Substitutions in a minibinder against a bacterial VOC domain-containing protein

The target is a bacterial VOC domain-containing protein, or possibly one domain of it.

Target sequence: MIEGISAITLGTHDMARAVHFYRSLGFELLYGGEAAAFTSFRAGTGYLNLTAQPDDKHWSWWGRVIFYVADVDGTYERARAADWQPSSTPRDAEWGERYFHLTDPDGHELSFARPLS

Starting minibinder: GKILSKNEIKELKAFMDYAAELSLKFQRGELKPEDEEKYSGIYVEEGEDTVLYFVVIENKKVHYYKEVNGEIRELAFDQFMNQLVKVLPALQ

Structure prediction before any mutation:
């Protein structure tokens, strides 16, 4: 039986920049920080982790992480206030969610969403 | 669960920093045998168990281990770190 996602670990070439990005969006820091080689944020009952990678480590598109948030528009406004560039303003999708997309500084694609009902 | 003292939290974070730095040195090709401390482990409480987390450098590779009740399991680096994060108290 699969009970859930325990954690997602993302690579970063610049821990300070990545930590700033996630903290500006309201992620709660549990361990690490701008000078660390590993950082962990709370993501509901699970974790969003960052692991420092050497400059010669490369990655390409691998998918998208979707975070449910209580206030999609509020998260969008946090992103804009910190000068991040969501692909659009929040929208209501035909599949029943309000959402927007945002790419982190290391090229990892994210969505912030909430079910409409 | 057990409430950790401020000194125990500091020691746990220091061990986690050491373990993460070893991982980065390995990925950079900078890992050396002398980077291994003679006793590179920490005991933590997980439920009713006392658990040992420890690190071994062998053949220029870092191995991350968890021992519970005499049973040793090797963990991937991010699993090792994430399990230790769960031991840290919630931040204020």
């Amino acid at each position: 039986m699969i009970e859930g996602i325990s954690a997602i670990t993302l690579g970063t070439h610049d821990m300070a920049r990545a930590v700033h990005f996630y903290r500006s969006l309201g992620f709660e820091l549990l361990y690490g920080g701008e000078a660390a080689a590993f950082t962990s944020f709370r993501a509901g009952t699970g974790y969003l982790n960052l692991t420092a990678q050497p400059d010669d480590k490369h990655w390409s598109w691998w998918g998208r992480v979707i975070f449910y948030v209580a206030d999609v528009d509020g998260t969008y406004e946090r992103a804009r206030a910190a000068d991040w560039q969501p692909s659009s303003t929040p929208r209501d999708a035909e599949w029943g969610e309000r959402y927007f997309h945002l790419t982190d500084p290391d090229g990892h694609e994210l969505s912030f969403a909430r079910p409409l009902s | 669960g057990k409430i950790l003292s401020k000194n125990e939290i500091k020691e746990l974070k220091a061990f986690m920093d050491y373990a993460a730095e070893l991982s980065l040195k390995f990925q950079r090709g900078e890992l050396k045998p002398e980077d291994e401390e003679k006793y590179s482990g920490i005991y933590v409480e997980e439920g009713e168990d006392t658990v040992l987390y420890f690190v071994v450098i062998e053949n220029k590779k870092v191995h991350y281990y968890k021992e519970v009740n005499g049973e040793i399991r090797e963990l991937a680096f991010d699993q090792f770190m994430n399990q230790l994060v769960k031991v840290l108290p919630a931040l204020q």

Nothing here is measured: the structures are computed, and every effect on binding is a judgment drawn from a modelled interface.

Does N82S leave the target bound more firmly than the starting design, our initial template, does?

Result: No, less firmly, by prediction. On the binder's helix 3, N82 hydrogen-bonds to target N49 and rests against target Y47. Serine keeps the bond but loses the packing, which suggests it is too short. Binder Q27 and D78 also lose hydrogen bonds, although K86 gains one.

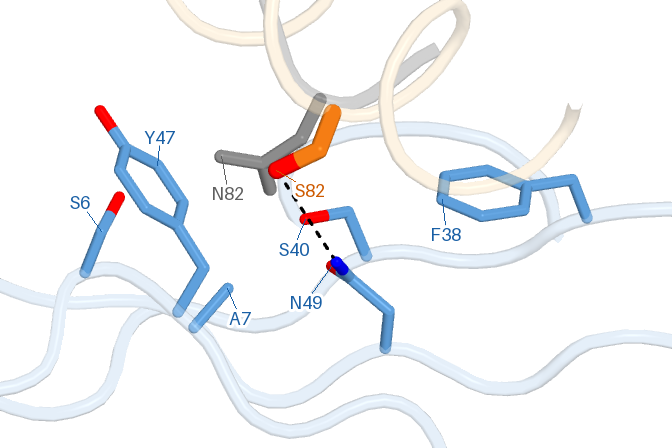
N82S near target Y47 and N49, with the old side chain gray, the new one orange and target residues blue. Each close-up shows one of several predicted models, with close polar atoms joined by dashes; the description keeps to bonds found in a majority of the models.

Is the A20E+Q27H+L91F candidate expected to keep, gain or lose binding?

Result: Likely to lose a great deal. On helix 1, E20 adds hydrogen bonds to target Y31 and the A37 backbone. However, H27 lets go of target Q53 and P54, and F91, in a loop, gives up leucine's packing with target L29 and L30. The losses may outweigh the gain, but no single substitution can be blamed.

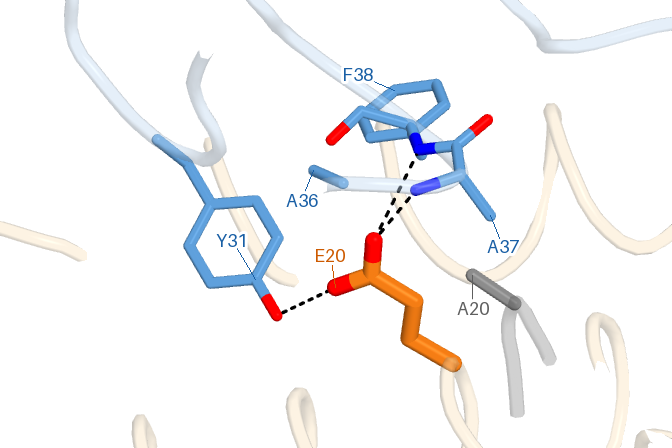
A20E beside target Y31, A36, A37 and F38.

Tighter or looser binding after A20Q?

Result: Neither, really, in the prediction. Alanine only grazes target A37 and F38, whereas glutamine meets target A36 and bonds to the A37 backbone. Farther along the helix, binder L24 leaves target A52 and Q27 leaves target Q53 and P54, so the changes may cancel. The template stays.

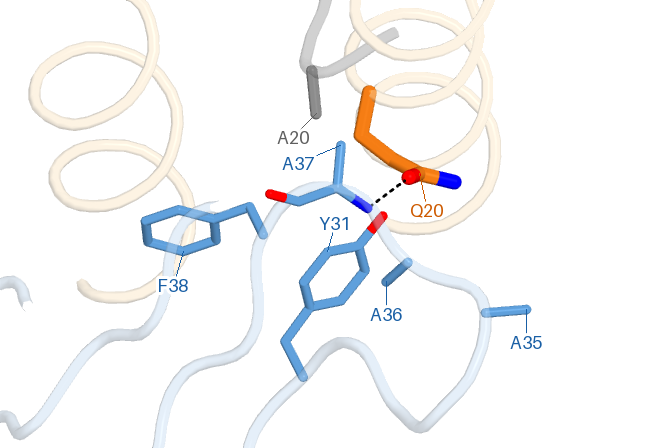
A20Q with target Y31 and A35 through F38.

Is Q27P likely to make the binder stickier toward the target?

Result: No, it is predicted to be less sticky. Glutamine hydrogen-bonds to target Q53 and lies against target P54, while proline makes no lasting contact. Proline also lacks the backbone hydrogen used in helical bonding, so it may unsettle this part of helix 1.

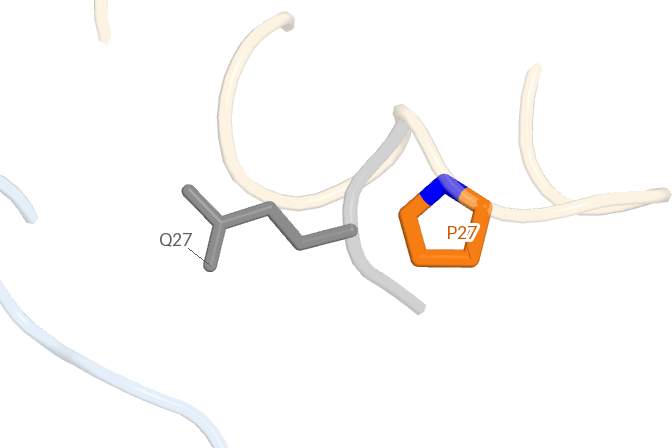
Q27P, with the old binder laid onto the new pose and no target residue near enough to draw.

Does D17L+Q27Y+M81N raise, lower or preserve binding?

Result: It lowers predicted binding sharply, and the binder cannot be placed reliably. In the template, D17 bonds to target Y31, Q27 meets target Q53 and P54, and M81 on helix 3 lies against target Y31 and F38. Removing a hydrogen-bonding group and putting a polar amide beside these rings could both hurt, but there are no trustworthy new contacts to check.

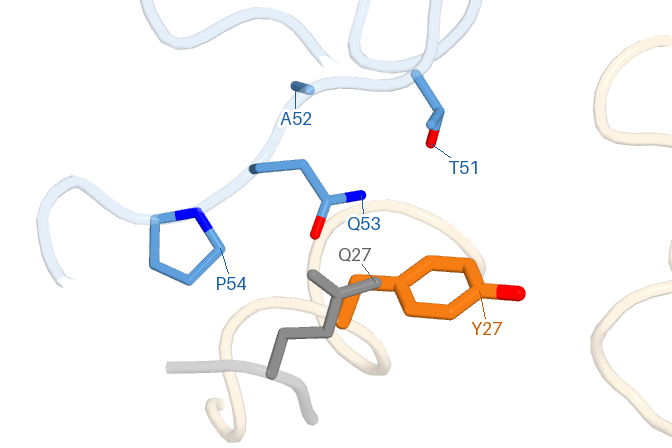
Q27Y laid onto the earlier design's pose, near target T51 through P54.

Is binding preserved in the D17E+A20D+D78R candidate?

Result: No, it is predicted to be greatly reduced. E17 keeps the charge of aspartate yet loses the hydrogen bonds to target Y31, hinting that length matters. On helix 3, R78 trades a bond with target T9 for packing with target T51. D20 bonds to the target backbone at A37 and F38, which does not rescue the combination.

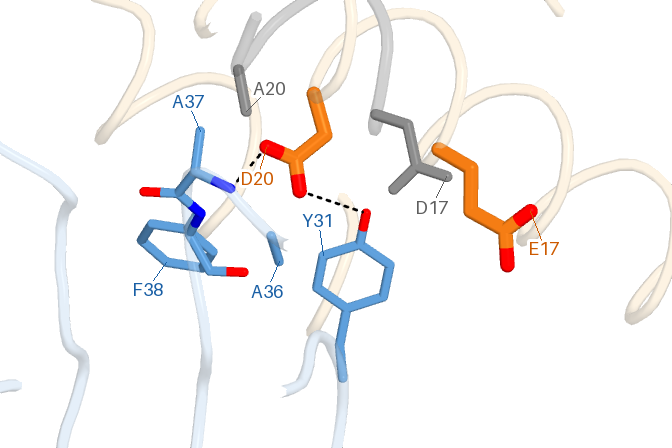
A20D and D17E with target Y31, A36, A37 and F38.

Does K13F+V85F+L91V leave the target bound more firmly than the template does?

Result: No, far less firmly in the model, with no dependable bound arrangement. Binder K13 only brushes target Y31 in the template, and L91 meets target L29 and L30, but V85 on helix 3 nestles among target L30, Y31, S40 and Y47. Phenylalanine may be too bulky there, though its effect is not isolated.

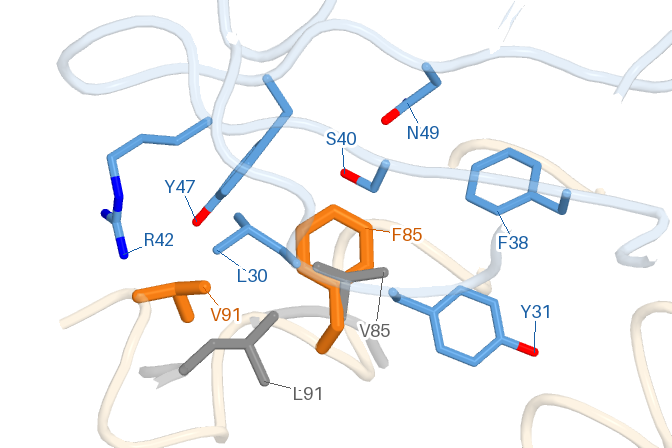
V85F and L91V near target L30, Y31, S40 and Y47.

Should we expect N82Y+V85S+K86I to keep, gain or lose binding?

Result: It is expected to lose heavily, and where the binder sits becomes uncertain. All three original helix 3 residues touch target Y47. Replacing the amide at 82 with a large ring, making 85 small and polar, and branching 86 plausibly spoils that shared fit.

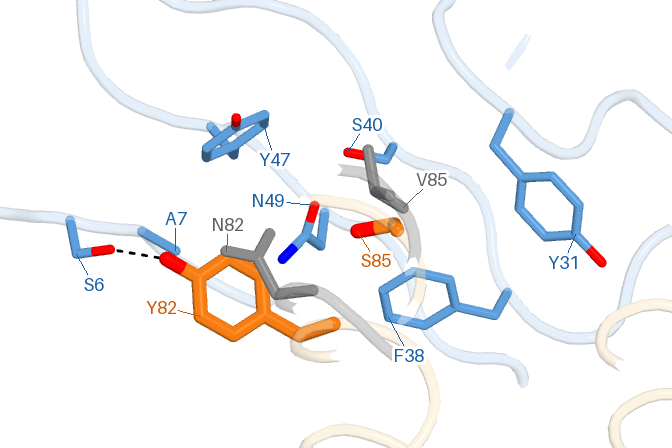
N82Y and V85S near target Y31, S40, Y47 and N49.

Tighter or looser binding after I72E?

Result: Neither, by prediction. Position 72, on the binder's strand 4, has no persistent target contact as isoleucine or glutamate, which probably explains why the new charge matters little. The starting design remains the template.

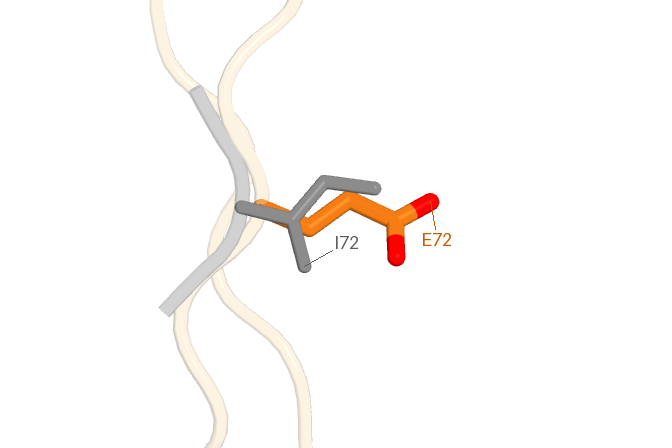
I72E, with no target residue close enough to draw.

Is D17H+A20K+F77L likely to make the binder stickier?

Result: No, it is modelled as much less sticky. The long K20 reaches target T51 and the A52 backbone with hydrogen bonds. But H17 merely skims target Y31, binder M81 also loses that ring, and L77 on helix 3 lacks phenylalanine's contact with target F38. The weakened hold on Y31 is a plausible cause.

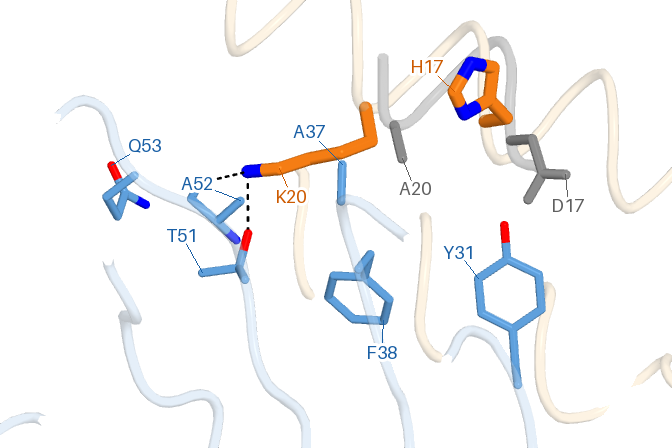
A20K and D17H with target Y31, A37, T51 and A52.

Does K13R raise, lower or preserve binding?

Result: It preserves predicted binding. Lysine on helix 1 glances off target Y31, and arginine touches target L30 and Y31 just as lightly, keeping the positive charge. Binder Q27 loses its bond to target Q53 at no evident cost. The substitution is not kept.

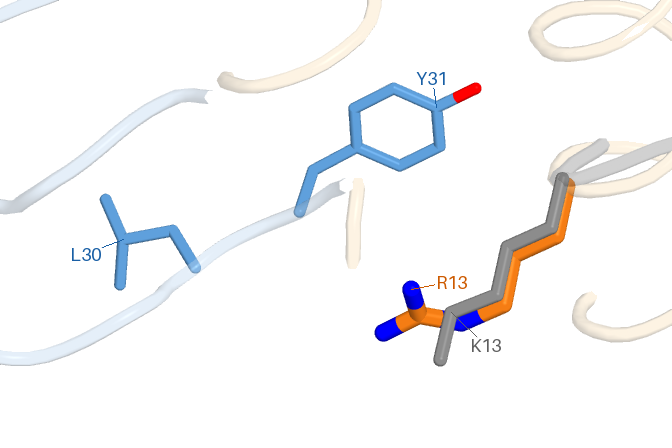
K13R beside target L30 and Y31.

Is binding preserved in the Q27L candidate?

Result: Preserved and improved, according to the prediction. Leucine gives up the hydrogen bond to target Q53 but still lies against target P54. A nonpolar side chain probably suits that proline ring better, and leucine favors a helix; an exposed hydrogen bond, competing with water, is often worth little. This candidate becomes the template.

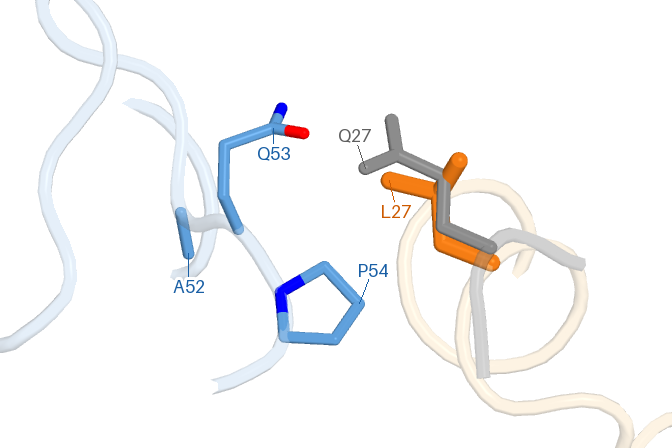
Q27L with target A52, Q53 and P54.

Does K13V+S23N+F77L leave the target bound more firmly than the new template does?

Result: Yes, more firmly, as computed. V13 grazes target Y31 as lysine does, N23 on helix 1 gains a faint touch on target T51, and L77 exchanges packing with target F38 for light contact with F38 and T51. These contacts hardly explain the gain. It may be indirect: binder D78 now meets target F38 and N82 bonds to target S40, although V85 loses S40. All three substitutions join Q27L in the template, with no way to divide the credit.

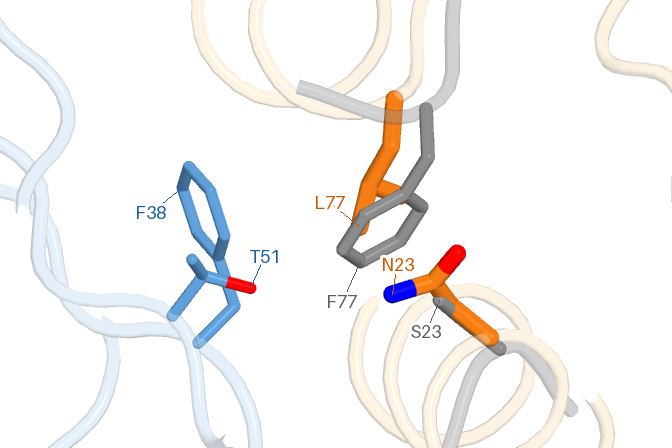
F77L and S23N with target F38 and T51.

Is the R28L candidate expected to keep, gain or lose binding?

Result: It is expected to keep it. At this helix 1 position both side chains lean on target P54, suggesting that hydrocarbon contact suffices and the charge is dispensable. The template retains R28.

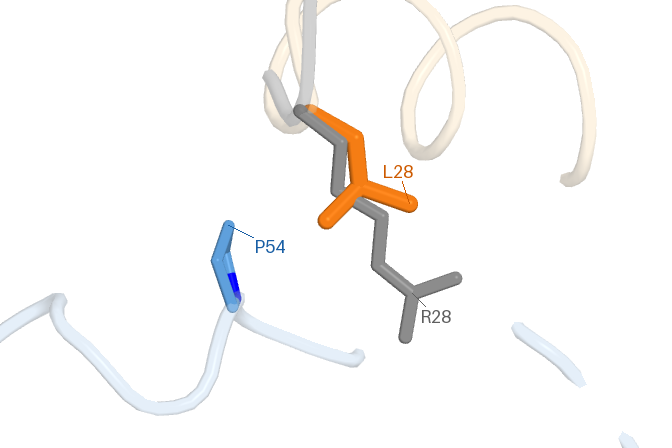
R28L beside target P54.

Tighter or looser binding after V85I?

Result: Neither, really, as modelled. Isoleucine keeps target L30 and Y31 but loses Y47, while binder L24 picks up target A37. The site seems to accept a slightly larger branched side chain without rewarding it, and V85 stays.

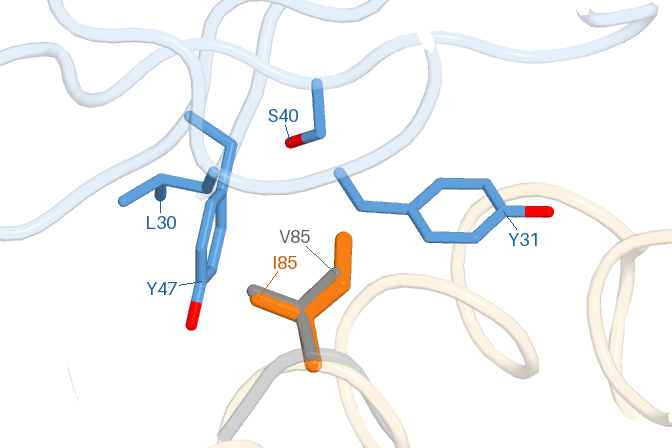
V85I among target L30, Y31, S40 and Y47.

Is D17V likely to make the binder stickier?

Result: No, it is predicted to be far less sticky. The binder's backbone still bonds to target Y31, but valine cannot replace the hydrogen bond from aspartate's side chain. Because this substitution comes alone, it strongly suggests that the bond matters, though valine's poor fit to helices may contribute. It also agrees with the losses in candidates carrying D17L, D17E and D17H.

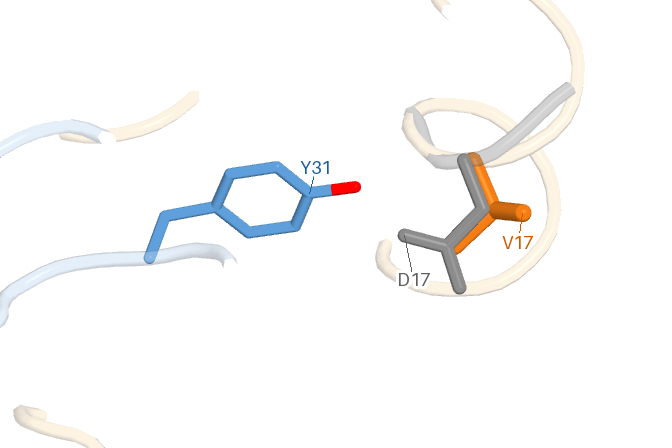
D17V beside target Y31.

Does L91F raise, lower or preserve binding?

Result: It preserves it, by prediction. In this template L91 only brushes target L30. Phenylalanine lies against target Y47, and the binder's backbone at 90 and 91 bonds to target R42. The added contacts bring no clear benefit, perhaps because ordering a terminal loop has a cost. L91 stays.

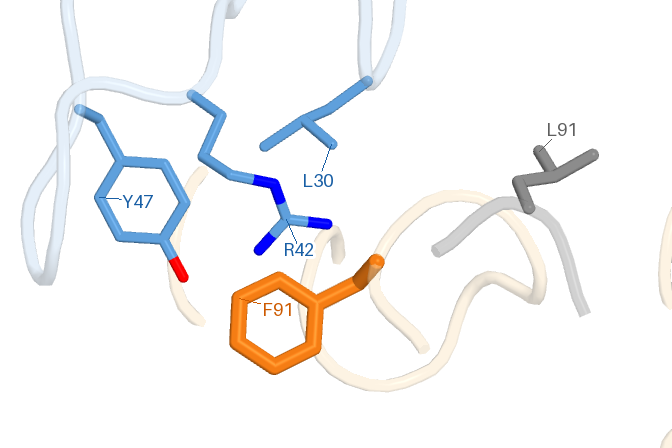
L91F near target L30, R42 and Y47, with the old binder laid onto the new pose.

Is binding preserved in the E21D+L27N+L77S candidate?

Result: No, predicted binding falls steeply. On helix 1, D21 skims target A37 just as glutamate does. N27 has only slight contact with target Q53 and P54, and S77 loses leucine's light touch on target F38 and T51. Replacing both leucines with small polar residues probably removes useful nonpolar surface, though the shares are unknown.

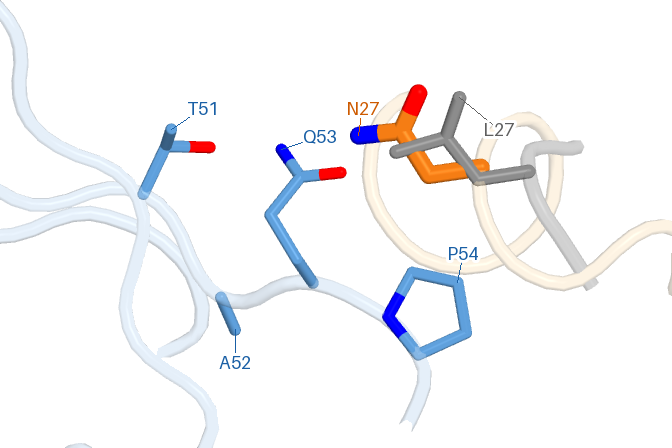
L27N with target T51 through P54.

Does L24I+D78I+N82V leave the target bound more firmly than the template does?

Result: No, less firmly in the prediction. I24 keeps target A52 and Q53 and adds P54. I78 still touches target T9 but cannot hydrogen-bond to it, and V82 loses the bonds to target S40 and N49. These polar strand residues appear to prefer polar partners, although the substitutions are not tested separately.

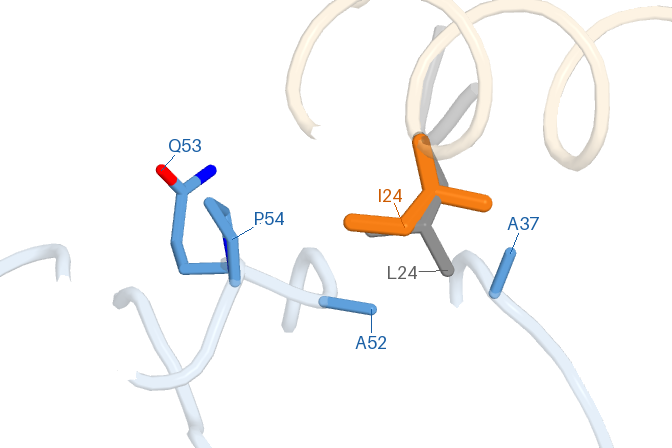
L24I with target A37, A52, Q53 and P54.

The best design overall is the start with K13V+S23N+Q27L+F77L. It is predicted to bind far better than the starting design, with a confidently modelled interface.

Final sequence: GKILSKNEIKELVAFMDYAAELNLKFLRGELKPEDEEKYSGIYVEEGEDTVLYFVVIENKKVHYYKEVNGEIRELALDQFMNQLVKVLPALQ

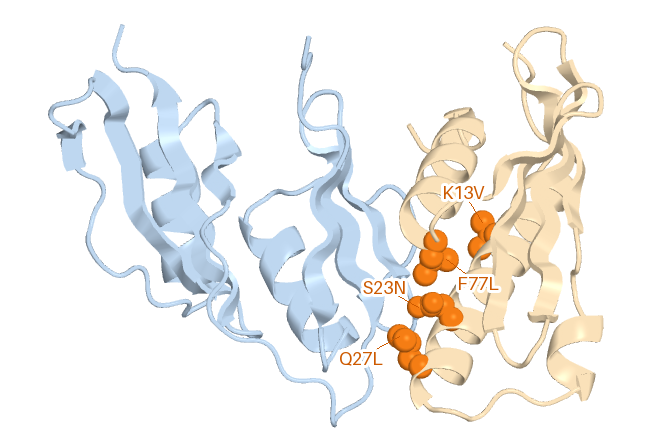
The final complex, with the target pale blue, the binder pale orange and side chains that differ from the start as orange spheres.

The predictions favor a binder that surrounds target Y31 from helices 1 and 3. Binder D17 supplies hydrogen bonds, while M16, M81 and V85 supply nonpolar packing; valine or isoleucine serves at 85. Along helix 1, A20 fits against target A37 and F38, L24 meets target A52 and Q53, and leucine is the favored residue at 27, against target P54. Facing the target's strands, short polar side chains are favored: D78 for target T9, and N82 for target S40 and N49, with N82 and K86 also covering target Y47. Binder V13, N23 and L77 are supported only as a set.

The predictions argue most directly against valine at binder position 17, proline at 27 and serine at 82. Combined substitutions also caution against other replacements of D17, aromatic or polar residues at 85, and nonpolar residues at 78 and 82. Extra hydrogen bonds from position 20 or the terminal loop bring no predicted gain in these candidates, so the favored course is to keep the polar contacts of D17, D78 and N82 and give target P54 a nonpolar partner.